The target is a transposase family protein from Enterococcus.

Target sequence: MPDLHHIKLLLGIKDKNIFITNVESKSIKNIKSLVVSATLSKEIRRCPLCKQMNHEGMIVKNGKKKSLMQLNKCANQLTYLALAKQRYHCRGCHTYFTANTYIVDRNCFIAKQVRYKILEELTEKQAMTTIA

Starting antibody Fv, numbered sequentially along each chain: VH: EVQLQQSGPELVQPGASVKISCKTSGYDFTLSFMHWVKQSHGKSLEWIGGIFPALDLPSYKQSFKDKATLTVDKSSSTAYMELNSLTSEDSAVYYCATDREAYWGQGTLVTVSA VL: DILLTQSPAILSVSPGERVSFSCRASQSVSRYLHWFQQRINGSPRLLIEYATKSVSGIPSRFSGSGSGTDFTLTINSVESEDIADYYCQQFETLPLTFGSGTKLEIK

This is the structural model for those sequences.
């Protein structure tokens, strides 16, 4: 059985609240792709809207919101992060909110990990060009 | 049954390169992280790096970035480590291991001598 | 890099005794720690994964405990075949690191 924590480390996913649950090879739009499935769940100490403290039962889990993000392409292998974000309900103010992470832009499906990997590759090419 | 079979011992001169193979069977090579470990004279274990074959994506300990090159051949389920510019300090036993490190190769002795 | 400090360097015990191996990390590694056994002329063998989880094919006399920075491998009744070096290894973050090892000797 593959060690999913090593895969998280290799992908540079630094958010401690993200856990890899599966890695599989799939054809997406007729392109062989790697799909990394993960969850995002956080300890909620107070409602972000009404500011009430999370007494036992005040803020409860309420389903998950899924998103698919493109990550760095490696060895001609298109890679996606399928992130299931925990959704919550505050019984105090009857609002809903979703766990967030810094590696995902709400208005863009290009994760920071994709940009981070691209910068790393460009830095290597610049160093080689300077040396030459 | 998981098996990792490494190439045989190497006796090489300083400045040379060596390429160690690790042929695998009995598990999903492409979706499993492969580690490489150095052991000098039977005491110290030192992680060199690892590679995820599905992505052809290696990661190295900083001290080995200019020493070791990790590659894979997915069609033969074989991992490789090339060590360059060998010195006597590179004389060691080198192991490959699976991502859970439950299965290790038998080790490859590299001896660098004048 | 996370330093793993194993103590003592050598444990010398009689057959049937309970023995404990210590591993201390320079920062938290949560539960991401393995224990390995290496007999003379052998490859490392995984004994305990994720600090406390039993590994198939490993005798039940081996157990692991701890999390964070302090970890213990215990053999509840040492047998002569347990003569070996014992290593801890963290995989919470890269680079992966090993402890310097503890040698178990049987009196």
């Amino acid at each position: 059985m593959p060690d999913l924590h090593h895969i998280k480390l290799l992908l540079g996913i630094k958010d401690k609240n993200i856990f890899i649950t599966n890695v599989e090879s799939k054809s997406i739009k007729n392109i062989k792709s790697l799909v990394v499935s993960a969850t995002l769940s956080k300890e909620i100490r107070r409602c972000p809207l009404c500011k009430q403290m999370n007494h036992e039962g005040m803020i409860v889990k309420n389903g998950k919101k899924k998103s698919l993000m493109q990550l760095n392409k490696c060895a001609n292998q298109l890679t996606y992060l399928a992130l299931a974000k925990q959704r919550y309900h505050c019984r105090g103010c009857h609002t809903y909110f979703t766990a967030n992470t810094y590696i995902v832009d709400r208005n863009c499906f290009i994760a920071k990990q994709v940009r981070y990997k691209i910068l790393e590759e460009l830095t290597e090419k610049q160093a080689m060009t300077t040396i030459a | 049954e998981v098996q990792l079979q490494q190439s045989g011992p190497e006796l090489v001169q300083p400045g040379a390169s060596v390429k160690i193979s690790c042929k695998t069977s009995g598990y999903d090579f492409t979706l499993s992280f492969m580690h490489w470990v150095k052991q000098s004279h039977g005491k110290s274990l030192e992680w060199i790096g690892g590679i995820f074959p599905a992505l052809d994506l290696p990661s190295y300990k900083q001290s080995f970035k200019d020493k070791a090159t990790l590659t894979v051949d997915k069609s033969s389920s074989t991992a490789y480590m090339e060590l360059n510019s060998l010195t006597s300090e590179d004389s060691a036993v080198y192991y490959c291991a699976t991502d859970r490190e439950a299965y290790w190769g038998q080790g490859t002795l590299v001896t660098v001598s004048a | 890099d996370i330093l793993l400090t194993q103590s003592p360097a050598i444990l010398s015990v009689s057959p049937g005794e309970r023995v404990s191996f210590s591993c201390r990390a320079s920062q938290s590694v949560s539960r991401y720690l393995h224990w390995f056994q290496q007999r003379i002329n052998g490859s490392p063998r995984l004994l305990i994964e994720y600090a406390t989880k039993s590994v198939s094919g490993i005798p039940s006399r081996f157990s692991g405990s701890g999390s964070g920075t302090d970890f213990t491998l215990t053999i509840n009744s040492v047998e002569s075949e347990d003569i070996a070096d014992y290593y801890c290894q963290q995989f919470e973050t890269l680079p992966l690191t090993f402890g310097s090892g503890t040698k178990l000797e049987i009196k």

Every structure and binding outcome here is computed rather than measured.

## Mutant 1

What happens to binding with leucine in place of heavy Ala54, glycine in place of heavy Ser59 and methionine in place of light Glu92?

Decline, the prediction says, so the starting design remains the baseline. There, heavy Ala54 rests against target Leu34, heavy Ser59 grazes target Leu10, and the backbone of light Glu92 hydrogen-bonds to target His5. The mutant cannot be placed reliably on the target. Leucine may crowd a spot that suits alanine, but no substitution can be singled out.

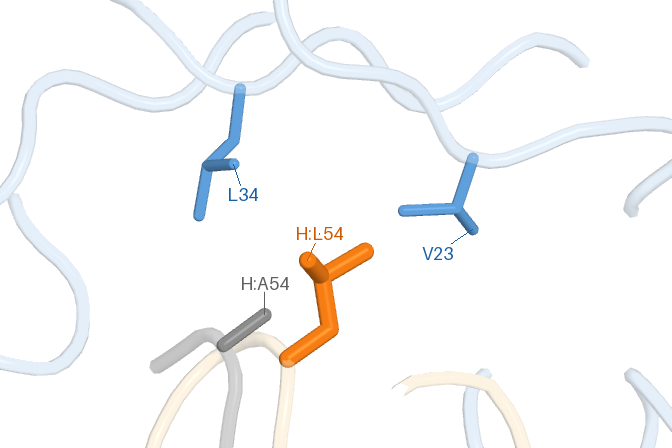
Leucine in place of heavy Ala54 near target Val23 and Leu34, with the old side chain gray, the new one orange and target residues blue. These views use one predicted model apiece and draw its polar contacts as dashes; the description keeps to bonds found in a majority of the models.

## Mutant 2

What's the verdict on glutamine in place of heavy Phe52?

Unfavourable, with far weaker predicted binding. In the baseline, this CDR-H2 ring lies against Ile7 and Leu10 on a target helix. No trustworthy complex emerges with glutamine, whose polar amide is probably a poor partner for these hydrocarbon side chains. Phenylalanine stays.

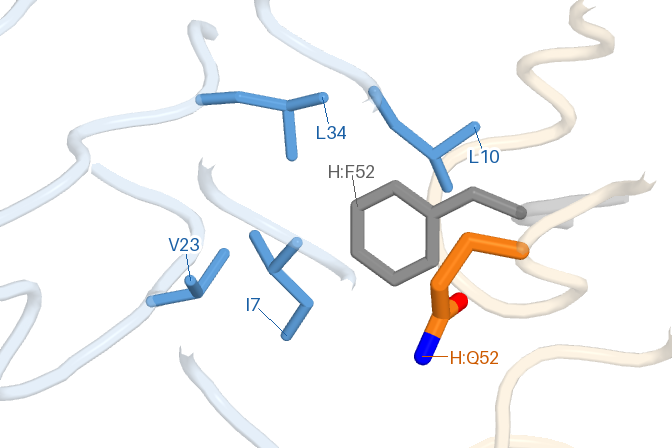
Glutamine in place of heavy Phe52, with target Ile7, Leu10, Val23 and Leu34.

## Mutant 3

Would tyrosine in place of heavy Leu55, valine in place of heavy Leu57 and histidine in place of light Tyr50 be worth keeping?

Not especially; predicted binding barely changes, and the baseline stands. Heavy Tyr55 keeps leucine's contacts with target Leu34, Cys74 and Gln77, adds Leu11, and hydrogen-bonds to Thr79. However, the shorter heavy Val57 gives up target Leu10 and only brushes Ala75, while light His50 meets target Asp3 without tyrosine's hydrogen bond. Gains and losses, here and elsewhere, may cancel.

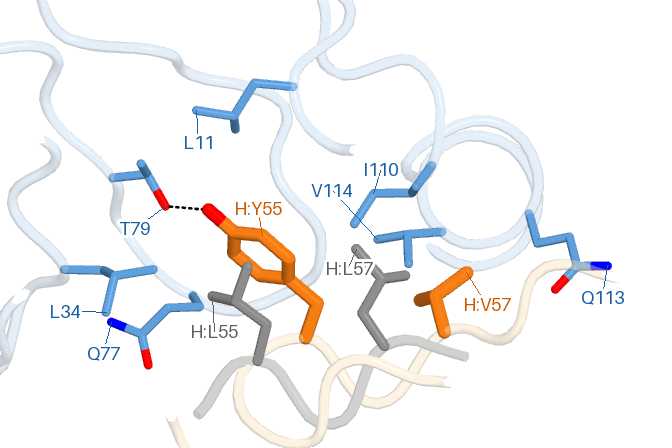
Tyrosine in place of heavy Leu55 and valine in place of heavy Leu57, with target residues including Leu11, Leu34, Gln77 and Thr79.

## Mutant 4

What verdict describes the effect of methionine in place of heavy Ser32?

Negligible, as computed. Serine in CDR-H1 skims target Pro2, and methionine skims target Met1 instead. Heavy Phe52 and Arg100 gain contact with target Pro2, but the longer side chain apparently finds nowhere to bury itself. It is not adopted.

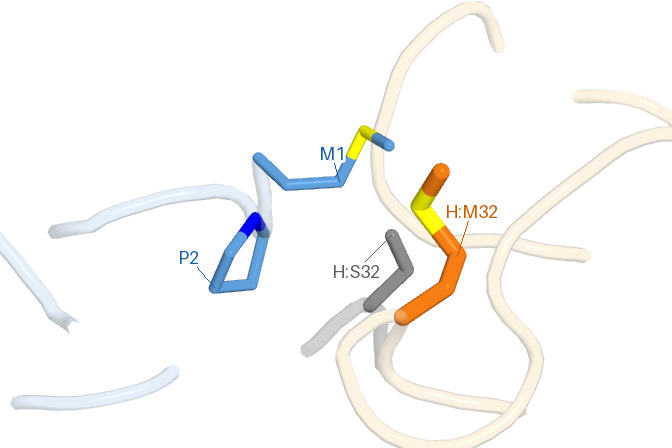
Methionine in place of heavy Ser32, with target Met1 and Pro2.

## Mutant 5

How does threonine in place of heavy Ser59 fare?

Neutral, with modelled binding about the same. Threonine's extra methyl group turns a glancing contact with target Leu10 into closer packing, seemingly too small a gain to matter. The baseline keeps serine.

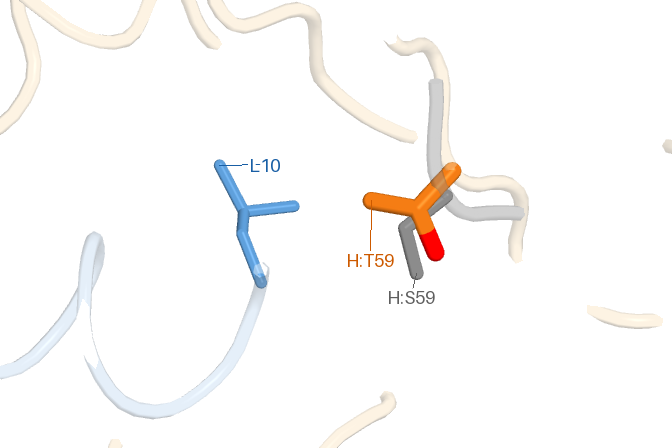
Threonine in place of heavy Ser59, beside target Leu10.

## Mutant 6

Is aspartate in place of heavy Phe52 worth adopting?

No, predicted binding declines sharply. The ring covers target Ile7 and Leu10, whereas the aspartate mutant has no dependable bound arrangement. Burying a charge against hydrocarbon is costly, but uncharged glutamine also does badly, so the likely common cause is loss of the large hydrophobic ring.

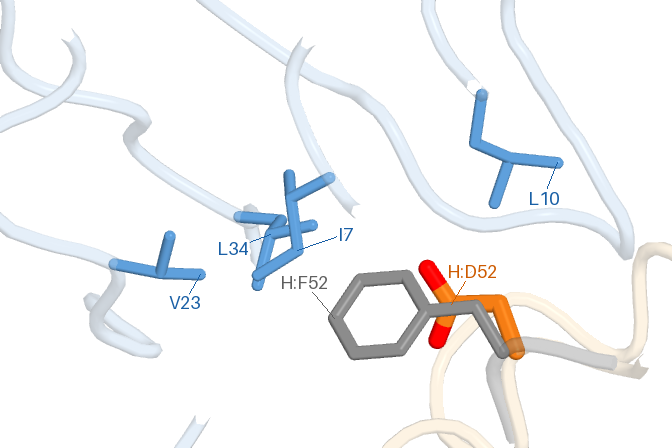
Aspartate in place of heavy Phe52, overlaid on the baseline's pose, with target Ile7, Leu10, Val23 and Leu34.

## Mutant 7

What follows from threonine in place of heavy Leu31, valine in place of light Phe91 and tyrosine in place of light Glu92?

Decline, by prediction, and none is kept. Heavy Leu31 has only faint contact with target Pro2, Val23 and Leu34. Light Phe91 presses against target His5 and His6, and both it and light Glu92 hydrogen-bond to target His5 through their backbones. Losing the ring at 91 is a plausible cause, but the mutant's placement is uncertain and the substitutions come together.

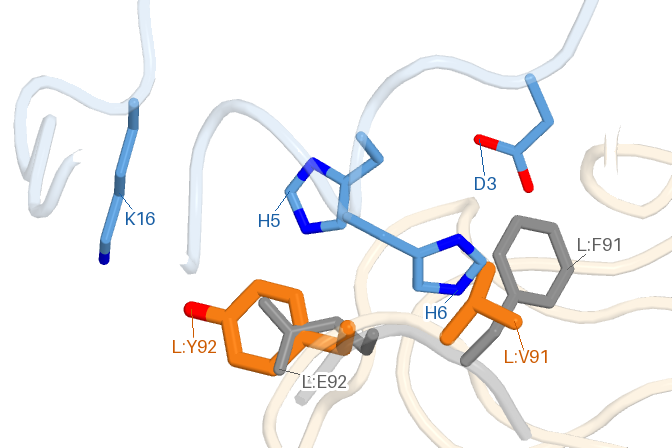
Valine in place of light Phe91 and tyrosine in place of light Glu92, with target Asp3, His5, His6 and Lys16.

## Mutant 8

What's the verdict on valine in place of light Thr93?

Neutral. Computed binding is essentially unchanged, and threonine stays. The two side chains have similar shapes and each only grazes target Leu9, so exchanging a hydroxyl for a methyl probably buries little new surface.

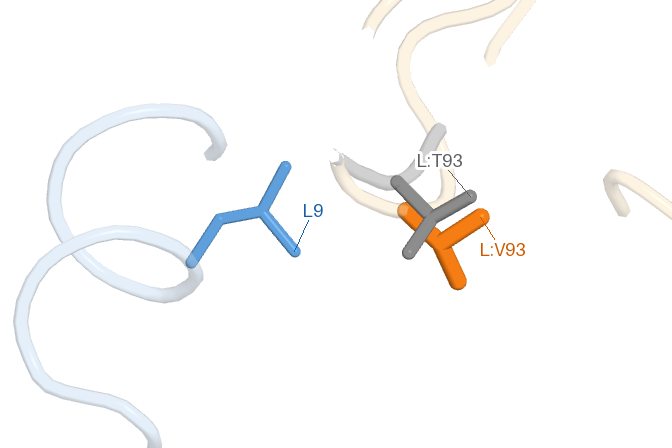
Valine in place of light Thr93, near target Leu9.

## Mutant 9

Would phenylalanine in place of light Leu94 be worth keeping?

Yes, predicted binding improves, and this mutant becomes the baseline. Both side chains sit against target Leu9 from CDR-L3. With the partner unchanged, the contacts alone do not explain the gain, though a broad ring may cover this hydrophobic part of the helix more fully.

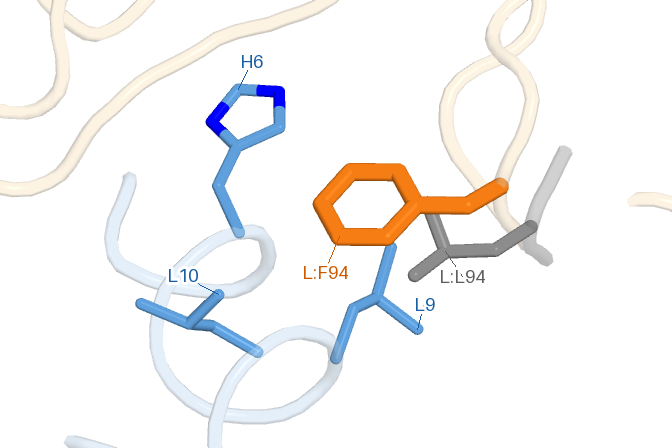
Phenylalanine in place of light Leu94, with target His6, Leu9 and Leu10.

## Mutant 10

Which word sums up valine in place of heavy Gly50?

Improvement, as modelled, so valine joins light Phe94 in the baseline. Neither glycine nor valine touches the target consistently here. Elsewhere, heavy Phe33 gains target Pro2 and Ile7, heavy Phe52 gains target Pro2, and light Leu96 loses target His6. This suggests an indirect effect, with valine perhaps filling space and repositioning nearby rings.

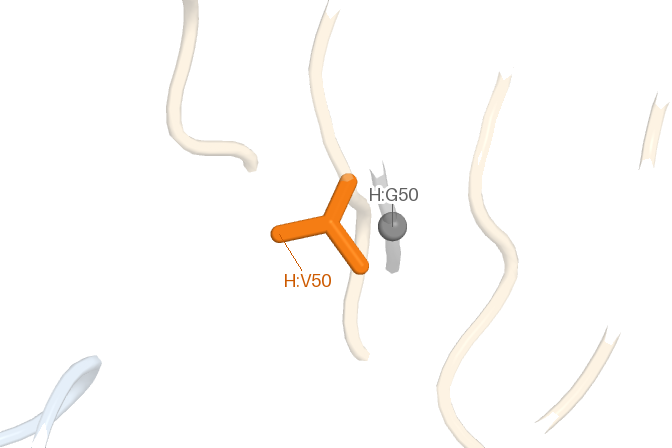
Valine in place of heavy Gly50, with no target residue close enough to draw.

## Mutant 11

How does phenylalanine in place of light Tyr32 come out?

Neutral, with no real change in predicted binding. Either ring lies against target His5, suggesting that the hydroxyl contributes little. Heavy Asp99 also comes close to the like-charged target Asp3, at no evident net cost. Tyrosine is retained.

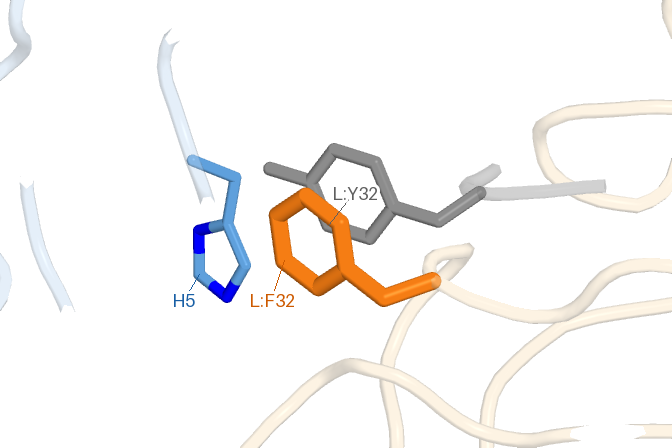
Phenylalanine in place of light Tyr32, beside target His5.

## Mutant 12

Should tryptophan in place of heavy Phe33, valine in place of heavy Ser59 and tryptophan in place of light Phe91 be carried forward?

No, computed binding falls steeply. Heavy Trp33 retains target His6, Ile7 and Leu10 and trades Pro2 for Asp3, hydrogen-bonding to its backbone. Light Trp91 also reaches target Asp3, while heavy Val59, like serine, only brushes target Leu10. Meanwhile heavy His35 loses target His6, and light Tyr50 loses its hydrogen bond to target Asp3. The bulkier rings may displace useful contacts, though individual blame cannot be assigned.

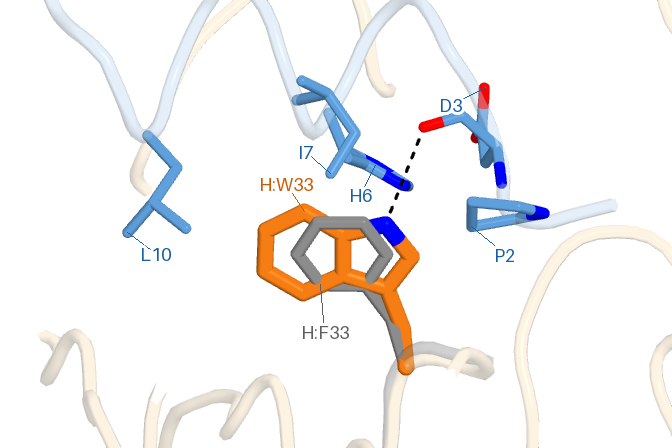
Tryptophan in place of heavy Phe33, with target Pro2, Asp3, His6, Ile7 and Leu10.

## Mutant 13

Briefly, what results from tyrosine in place of heavy Phe33, tyrosine in place of heavy Asp99 and serine in place of light Tyr32?

A large predicted decline, so the baseline holds. There, heavy Phe33 nestles among target Pro2, His6, Ile7 and Leu10, heavy Asp99 hydrogen-bonds to the backbone of target Asp3, and light Tyr32 leans on target His5. The mutant yields no reliable complex. The new tyrosines could crowd the start of the helix, and serine removes a ring beside target His5, but these possibilities cannot be separated.

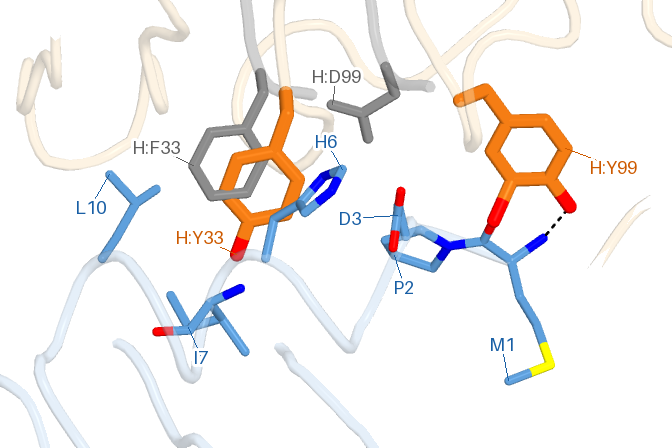
Tyrosines in place of heavy Phe33 and Asp99, with target Met1, Pro2, Asp3, His6, Ile7 and Leu10.

## Mutant 14

What's the verdict on valine in place of heavy Phe33, glutamate in place of heavy Asp56 and glycine in place of heavy Arg100?

Favourable: predicted binding improves, and all three enter the baseline. Heavy Val33 keeps target His6 and Ile7, relinquishes Pro2 and Leu10, and hydrogen-bonds through its own backbone to target Asp3. The longer heavy Glu56 settles against target Ala75, which aspartate scarcely reaches. Heavy Gly100 gives up arginine's salt bridge to target Asp3.

Around them, target Asp3 loses its hydrogen bond with heavy Asp99 and gains one with heavy Ser32. Heavy Val50 now meets target Leu10, while heavy Phe52 exchanges target Pro2 and Leu10 for Leu34. Smaller side chains may let target Asp3 approach CDR-H1, but the credit belongs to the set.

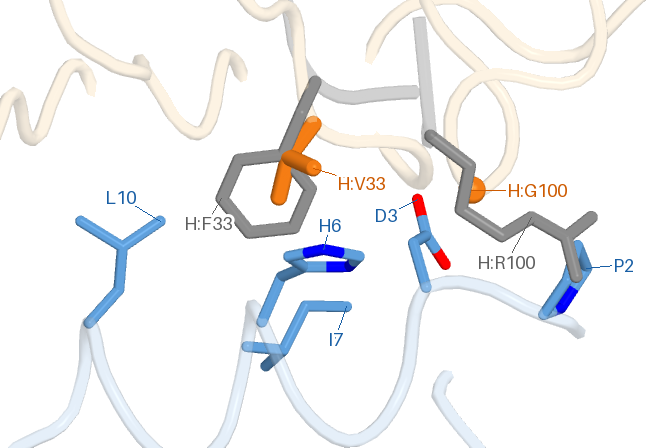
Valine in place of heavy Phe33 and glycine in place of heavy Arg100, with target Pro2, Asp3, His6, Ile7 and Leu10.

## Mutant 15

Is aspartate in place of light Glu92 worth keeping?

Not especially; modelled binding hardly moves, and glutamate stays. The hydrogen bond to target His5 comes from the backbone and survives the shortening, which probably explains the tolerance. Elsewhere, heavy Phe52 regains target Leu10 while heavy Val33 loses target His6.

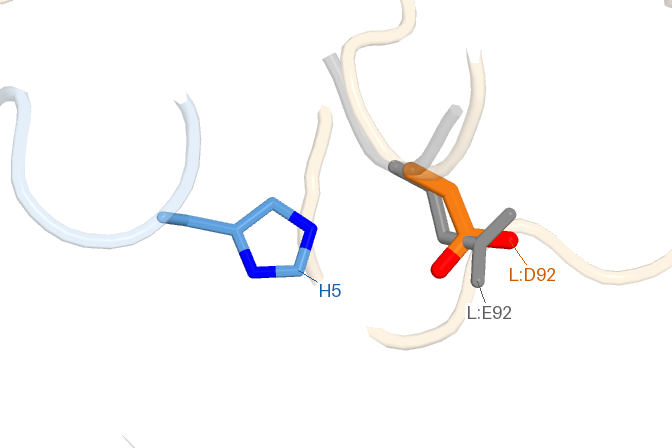
Aspartate in place of light Glu92, beside target His5.

## Mutant 16

What effect does lysine in place of light Arg31 have?

None, or nearly none, is predicted. Arginine just reaches target Phe19, and lysine makes no lasting contact. The charge is preserved at what appears to be a peripheral position, and the baseline is unchanged.

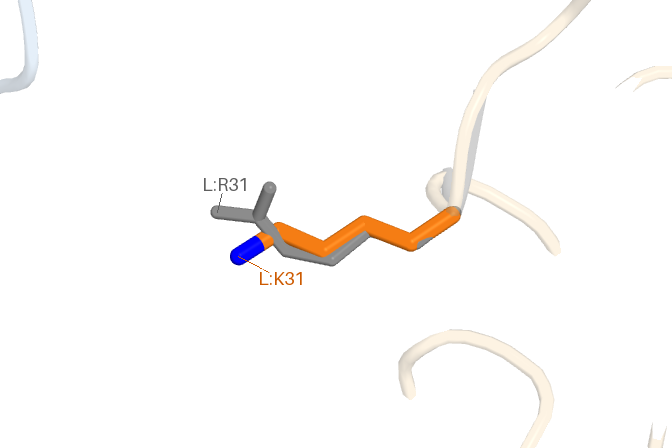
Lysine in place of light Arg31, with the baseline overlaid on the mutant's pose and no target residue close enough to draw.

## What the predictions favour

The best design carries heavy Val33, Val50, Glu56 and Gly100 with light Phe94. It is predicted to bind far better than the start, with moderate confidence in the modelled interface.

Final sequence: VH: EVQLQQSGPELVQPGASVKISCKTSGYDFTLSVMHWVKQSHGKSLEWIGVIFPALELPSYKQSFKDKATLTVDKSSSTAYMELNSLTSEDSAVYYCATDGEAYWGQGTLVTVSA VL: DILLTQSPAILSVSPGERVSFSCRASQSVSRYLHWFQQRINGSPRLLIEYATKSVSGIPSRFSGSGSGTDFTLTINSVESEDIADYYCQQFETFPLTFGSGTKLEIK

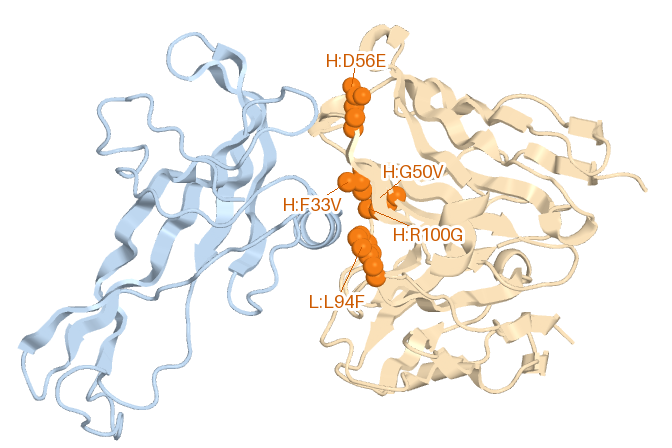
The whole final complex, with the target pale blue, the antibody pale orange and side chains that differ from the start as orange spheres.

The predictions favour hydrophobic cover for the target's N-terminal helix: phenylalanine at heavy 52 against target Ile7 and nearby Leu34, phenylalanine at light 94 against target Leu9 and Leu10, and valine at heavy 50. Heavy Ala54, Leu55 and Leu57 extend this surface toward target Leu34 and Cys74. Target His5 is met by rings at light 32 and 91 and by backbone hydrogen bonds from light 91 and 92. Near target Asp3, compact residues at heavy 33 and 100 are favoured in combination with heavy Glu56, with CDR-H1 supplying hydrogen bonds.

Conservative substitutions at light 31, light 93 and heavy 59 offer little predicted gain. The clearest thing to avoid is a polar or charged replacement for heavy Phe52. More tentatively, since they appear only in combinations, the predictions discourage larger rings at heavy 33, added bulk at heavy 54 or 99, loss of the ring at light 32, and either shrinking or enlarging light Phe91.